# Fitting a nanobody to a Trichococcus protein

A tryptophan sits on a helix of our target, an Ig-like domain-containing protein from Trichococcus. It has tyrosines for neighbours and a strand close by, and we approach this surface with a nanobody.

Target, possibly one domain of the protein: MMLFGIIRVYENQLYLYRLTENHYKAQTLLAYTDYWLKEHNKESTPENRIVPASLSFDEGSVHCVADASGKVTATVTLQNAYSETLVVEILSPQ

Starting nanobody: QVQLVESGGGLVQAGGSLRLSCAASRSITSPLLMGWYRQAPGKQRELVADIFKVGITVYADSVKGRFTIARDNAKNTAYLQMNSLKPEDTAVYYCNARWNGYDGLDLWGQGTQVTVSS

Structure prediction before any mutation:
């Protein structure tokens, strides 16, 4: 009984470490994607915005879907299939 | 004044390789981003590859695994190694360099023709 509980706790800790590592990697790629999108669109208009359908990194890819308002849904997928989503709002220049 | 000096390109057979170069002349500081876009006739300009000053790289899916972008920050120069070229890679390739966000320069090269024959 106690041995099975110890094994379950250990397995849960390993799962949390892998989830934390995946989350960190995903957040890093999303942060670069957010910066990249804003940098390439700092003077864009809704008609000429630069939003690639996907961006490929060594550690994964980011799929981007833009709506008409300039809101971009960026979904990162790591090579192990771990996935997260971030919404990037591309603001027009003043 | 800073200018982008592009070199490389030309005509190559399918399966061949080319190397493009882009130097930001007269710049004291390194660009935040350097990269290439391409435009084929009748199509919109599309991302090929981009590289941050810190060395993080971004590739279009269509070129990942075939193209490699690198940079030399001391020379303010980026390089695009294009391997396993396909006729679909035929386009004008434009170098782009961007310095710091809101107040930084954003420069485009005049373009370099790459033609891949079958």

Every structure and effect here comes from comparing computer predictions, with nothing measured. Numbering runs sequentially along each chain, without an antibody scheme. Mutations are always in the binder, and each trial builds on the best design so far.

## Trial 1: L33Q+Y59N

We put polar amides in place of Leu33 in CDR1 and Tyr59 in CDR2. Neither has known partners, since the starting design cannot be placed reliably on the target. Predicted affinity falls. The variant has no dependable pose either, so contacts offer no explanation.

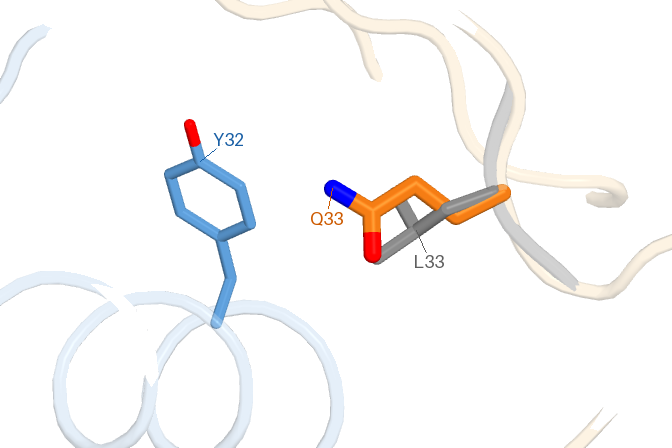
L33Q near target Tyr32, with the old binder laid onto the new pose, the old side chain gray, the new one orange and target residues blue. Dashes in these pictures mark polar contacts in a single prediction; the text counts only contacts that most of the models share.

## Trial 2: I56V

Ile56 in CDR2, also without known partners, loses one carbon. Predicted affinity rises, and we keep the mutation. A pose emerges with Val56 against the target's Tyr32 and Phe57, suggesting that a compact hydrophobic group suits these rings.

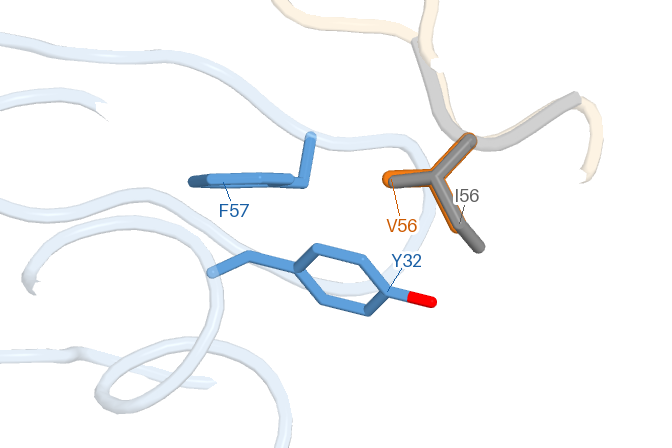
I56V with target Tyr32 and Phe57.

## Trial 3: I28V+V56T

Ile28 in CDR1 has no consistent partner, while Val56 rests against the target's Tyr32 and Phe57. With valine and threonine in their places, predicted affinity falls sharply. The pose becomes uncertain. Threonine has valine's shape but probably brings an unwelcome hydroxyl to a greasy contact, though I28V may contribute.

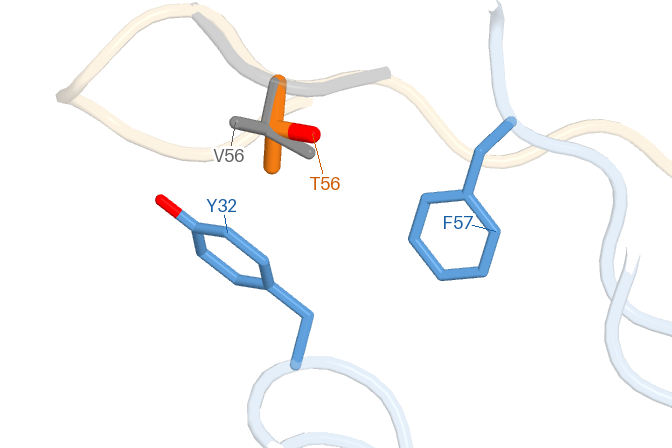
V56T, overlaid on the earlier pose, with target Tyr32 and Phe57.

## Trial 4: T57D+Y59V

In CDR2, Thr57 grazes the target's Ser56, Phe57 and Asp58, and Tyr59 forms a backbone-to-backbone hydrogen bond with that serine. The two mutations bring a steep fall in predicted affinity. No reliable pose remains. The new aspartate may repel the target's Asp58, but we cannot separate its effect from the valine's.

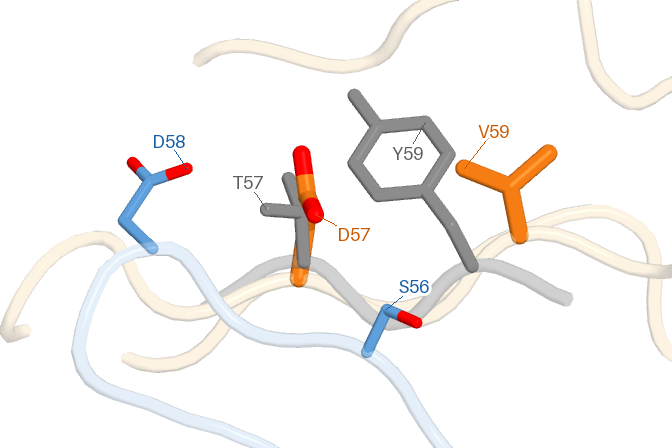
T57D+Y59V with target Ser56 and Asp58.

## Trial 5: L32I+V58I

Leu32 in CDR1 lies against the target's Tyr35, and Val58 in CDR2 against its Leu55 and Phe57. Both become isoleucine. Predicted affinity rises sharply, and both carry forward.

Ile32 keeps the same partner, while Ile58 also reaches the target's Trp36. That extra hydrophobic contact between helix and strand plausibly helps, although the mutations are not tested separately. The gain comes even though binder Asp50 loses a hydrogen bond to target His40.

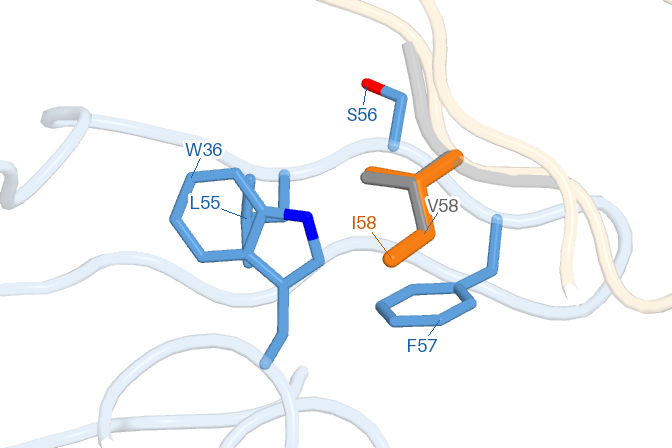
V58I with target Trp36, Leu55 and Phe57.

## Trial 6: V56I+I58V

Here two CDR2 residues trade side chains. Val56 touches the target's Tyr32 and Phe57, and Ile58 its Trp36, Leu55 and Phe57. The fall in predicted affinity is large.

Ile56 keeps both partners, but Val58 holds only Leu55. Binder Asp50 regains target His40 and binder Phe52 meets Trp36, apparently without compensating. The composition is unchanged, so where the extra carbon sits seems to matter.

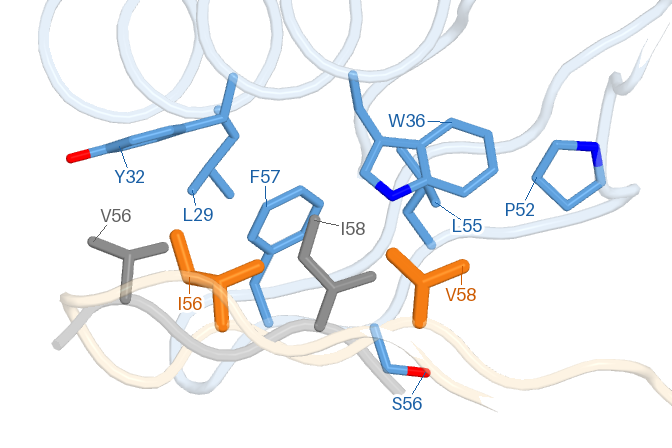
V56I+I58V with target Tyr32, Trp36, Leu55 and Phe57.

## Trial 7: R98L

Arg98 in CDR3 lies against the target's Glu39 and His40. It makes a salt bridge with the glutamate and hydrogen bonds to the glutamate's backbone and to the histidine. With leucine here, predicted affinity falls. Leu98 only brushes Glu39, and the likely cost is the polar network that a hydrocarbon cannot supply.

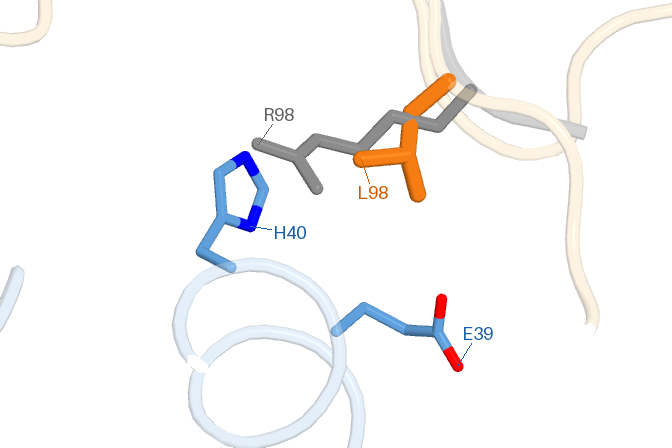
R98L with target Glu39 and His40.

## Trial 8: D50P+V56A

Both sites are in CDR2, where Asp50 hydrogen bonds to the target's Trp36 and Val56 meets its Tyr32 and Phe57. Predicted affinity falls a long way. The binder no longer settles into a pose. Proline cannot make that side-chain bond and may distort the backbone, while alanine may be too small to reach the rings.

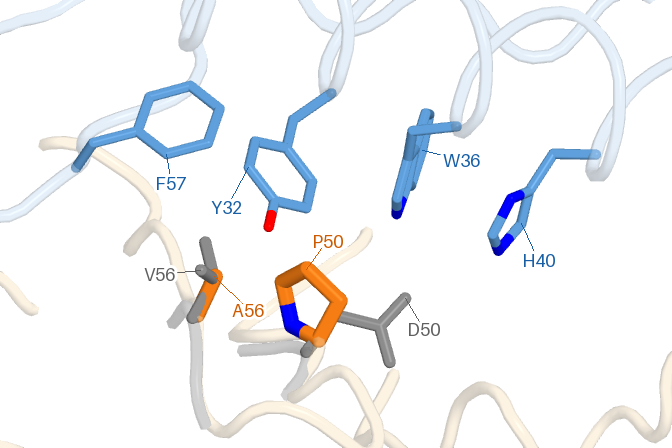
D50P+V56A, overlaid on the earlier pose, with target Tyr32, Trp36, His40 and Phe57.

## Trial 9: I32P+Y59K

Ile32 leans on the target's Tyr35, and Tyr59 bonds through its backbone to target Ser56. Proline and lysine here give a fall in predicted affinity.

Lys59 preserves the bond, which needs no particular side chain, but Pro32 hardly reaches Tyr35. Binder Leu33 also leaves target Trp36, and binder Lys64 loses contacts with target Ser56 and Phe57. Proline may reshape CDR1, though either mutation could be responsible.

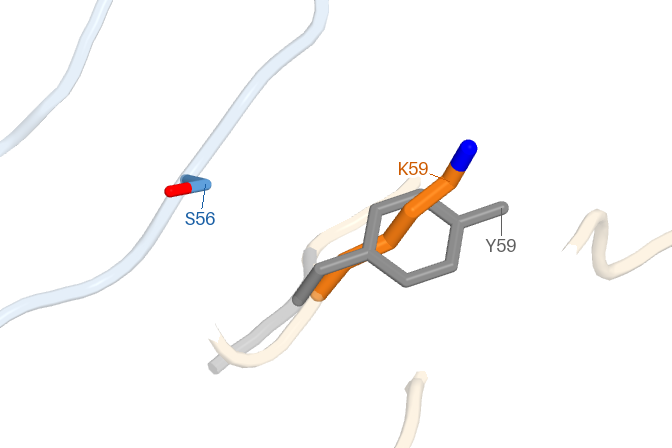
Y59K with target Ser56.

## Trial 10: T57S+D106N

Thr57 skims the target's Ser56, Phe57 and Asp58, while Asp106 in CDR3 has no regular partner. We remove a methyl from one and the charge from the other. Predicted affinity rises, so both mutations stay. Ser57 makes the same light contacts and Asn106 finds no steady ones, leaving the gain unexplained.

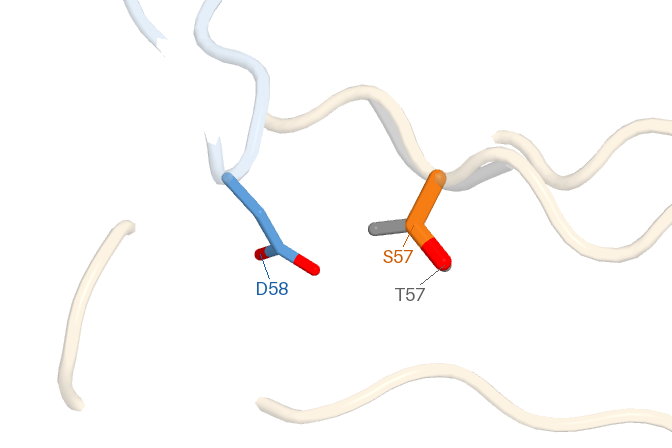
T57S with target Asp58.

## Trial 11: V56I+R98Y

Val56 sits against the target's Tyr32 and Phe57, and Arg98 bonds to its Glu39 and His40. Putting in isoleucine and tyrosine makes predicted affinity fall steeply. The pose is lost. Tyrosine cannot form the salt bridge, and isoleucine may fit less well, but their shares are unknown.

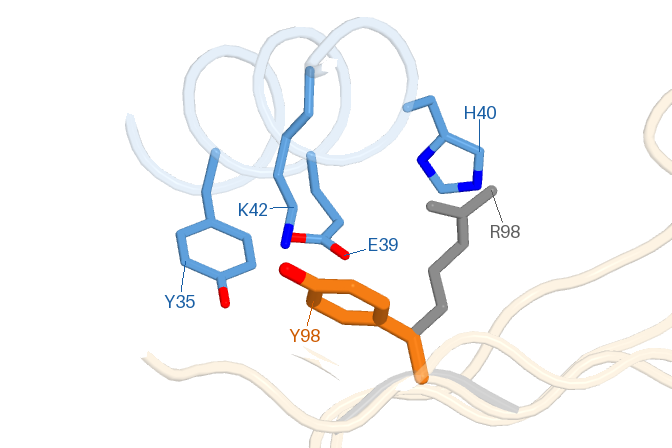
R98Y, overlaid on the earlier pose, with target Glu39 and His40.

## Trial 12: V56I+I58V

The exchange returns, now alongside Ser57 and Asn106. Beforehand, Val56 contacts the target's Tyr32 and Phe57, and Ile58 its Trp36, Leu55 and Phe57. Predicted affinity falls, though less than in trial 6.

Ile56 keeps its partners, and binder Phe52 again picks up Trp36. Val58 retains Leu55 and Phe57 this time, perhaps softening the loss, but still falls short of the tryptophan.

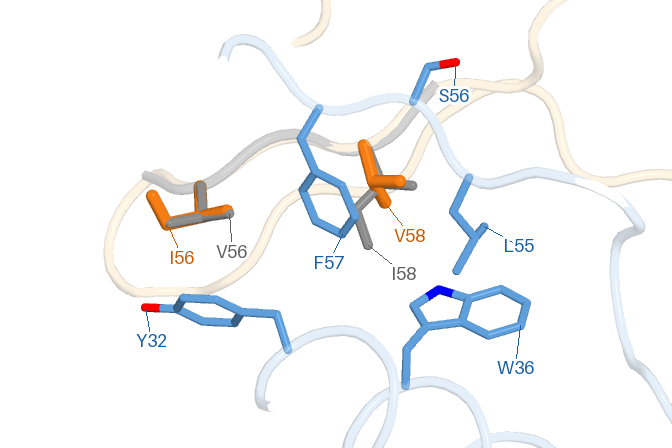
V56I+I58V with target Tyr32, Trp36, Leu55 and Phe57.

## Trial 13: R98E+G101Y

In CDR3, Arg98 pairs with the target's Glu39 and His40, and the backbone of Gly101 hydrogen bonds to its Lys42. These mutations produce a large fall in predicted affinity.

Glu98 still bonds to His40 but puts a negative charge beside Glu39, which probably repels it. Tyr101 makes only glancing contact with Lys42, and binder Asn100 loses its hydrogen bond to target Tyr35.

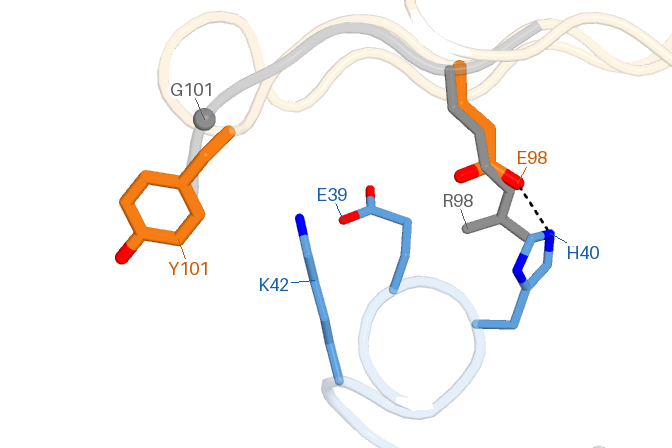
R98E+G101Y with target Glu39, His40 and Lys42.

## Trial 14: Y59N+R98L

Tyr59 has its backbone bond to the target's Ser56, and Arg98 its network with Glu39 and His40. Predicted affinity falls with asparagine and leucine in their places.

Asn59 keeps the backbone bond, and Leu98 rests against both of arginine's partners without bonding to them. Binder Phe52 gains target Trp36, while binder Asn100 loses its bond to Tyr35. As in trial 7, the missing polar bonds are a likely cause.

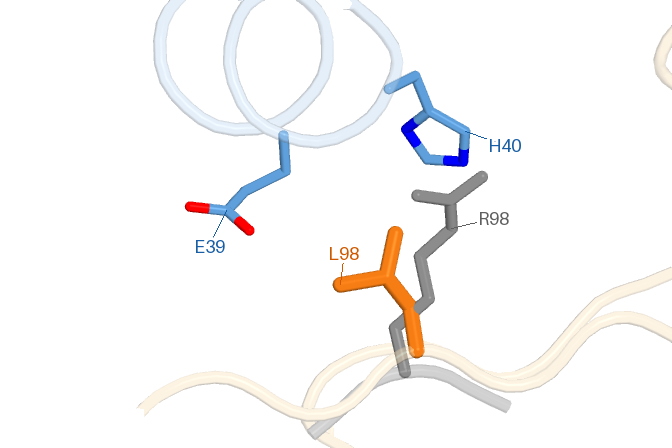
R98L with target Glu39 and His40.

## Trial 15: F52Q

Phe52 in CDR2 packs against the target's Tyr32 and Tyr35. Glutamine alone is enough for predicted affinity to fall sharply. The binder cannot be placed with confidence, suggesting that a flexible polar chain is a poor substitute for a flat ring against these tyrosines.

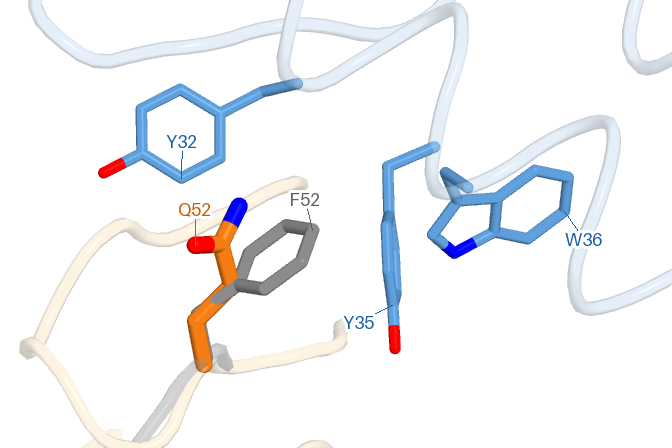
F52Q, overlaid on the earlier pose, with target Tyr32, Tyr35 and Trp36.

## Trial 16: R98K

Lysine keeps the positive charge of Arg98, the partner of target Glu39 and His40. Predicted affinity falls heavily.

Lys98 touches both and bonds to His40, but the salt bridge and backbone bond to Glu39 disappear, as does binder Asn100's bond to target Tyr35. Arginine's broad guanidinium group probably reaches several acceptors in a way one amine cannot. The contacts do not explain why lysine's loss exceeds leucine's.

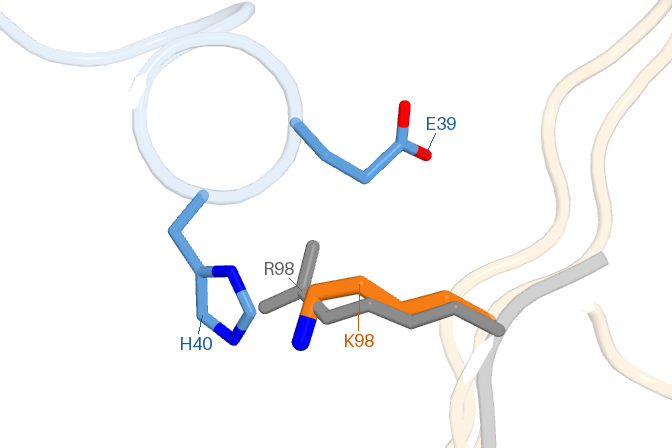
R98K with target Glu39 and His40.

## Trial 17: L33R+D50S

Both old residues engage the target's Trp36, Leu33 by packing and Asp50 by a hydrogen bond. We see a large fall in predicted affinity.

Arg33 forms a salt bridge with target Glu39, and Ser50 has no lasting partner. Binder Tyr37 gains packing on target His40, and binder Tyr102 on Tyr35 and Glu39. However, binder Ile32 and Val54 leave the target's tyrosines, and Arg98 loses its bond to the Glu39 backbone. The new contacts apparently cannot repay these losses and the two at the tryptophan.

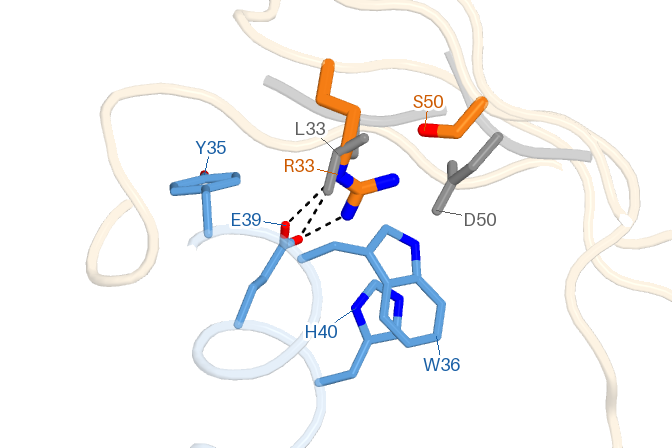
L33R+D50S with target Tyr35, Trp36, Glu39 and His40.

## Trial 18: F52M+I58Y

Phe52 meets the target's Tyr32 and Tyr35, and Ile58 its Trp36, Leu55 and Phe57. With methionine and tyrosine, predicted affinity falls sharply. No dependable pose survives. Methionine lacks the flat ring and tyrosine may be too bulky, but either could account for the result.

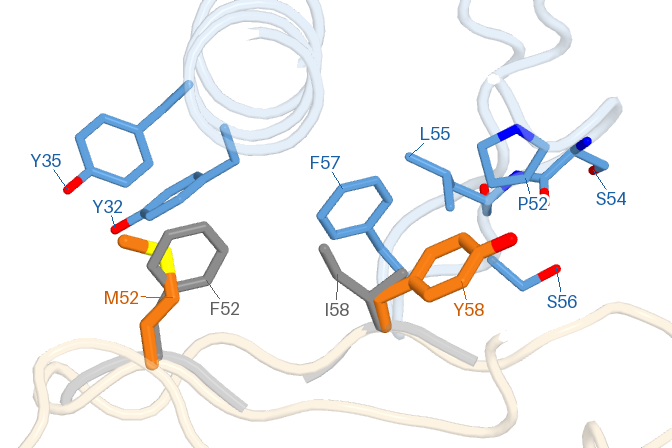
F52M+I58Y, overlaid on the earlier pose, with target Tyr32, Tyr35, Leu55 and Phe57.

## What this target wants

The best design overall comes from trial 10 and carries L32I+I56V+T57S+V58I+D106N. Its predicted affinity is far above the start's, with moderate confidence in the modelled interface.

Final nanobody: QVQLVESGGGLVQAGGSLRLSCAASRSITSPILMGWYRQAPGKQRELVADIFKVGVSIYADSVKGRFTIARDNAKNTAYLQMNSLKPEDTAVYYCNARWNGYDGLNLWGQGTQVTVSS

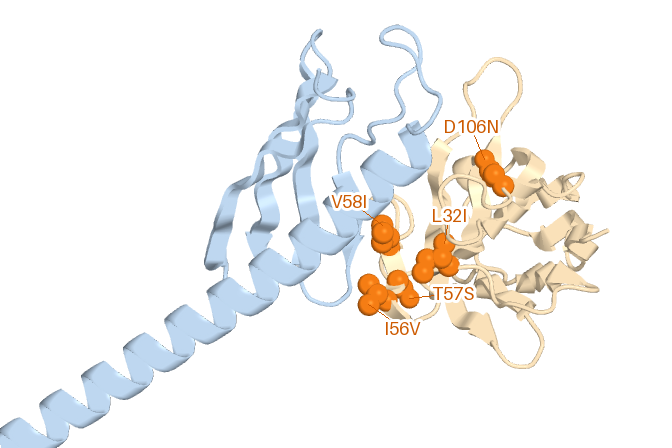
The final complex, with the target pale blue, the binder pale orange and side chains that differ from the start as orange spheres.

The predictions favor closely fitted hydrophobic side chains over the target's aromatic patch. The binder's Phe52 covers Tyr32 and Tyr35, its compact Val56 meets Tyr32 and Phe57, and its longer Ile58 spans Trp36, Leu55 and Phe57. Binder Ile32, Leu33, Leu47 and Val54 complete the packing.

Around that patch, they favor arginine at binder position 98 for the target's Glu39 and His40, and a hydrogen-bond acceptor at 50 for Trp36. Binder position 59 meets target Ser56 through its backbone, as Gly101 does Lys42. In the framework, never mutated here, Tyr37 bonds to target His40, Asp61 to Ser54 and Ser56, and Lys64 to Asp58.

The predictions argue against replacing binder Arg98, even with lysine, or making position 52 polar. On the less certain evidence of paired mutations, they also disfavor polar or resized side chains at 56 and 58, prolines at 32 and 50, and negative charges facing the target's Glu39 or Asp58.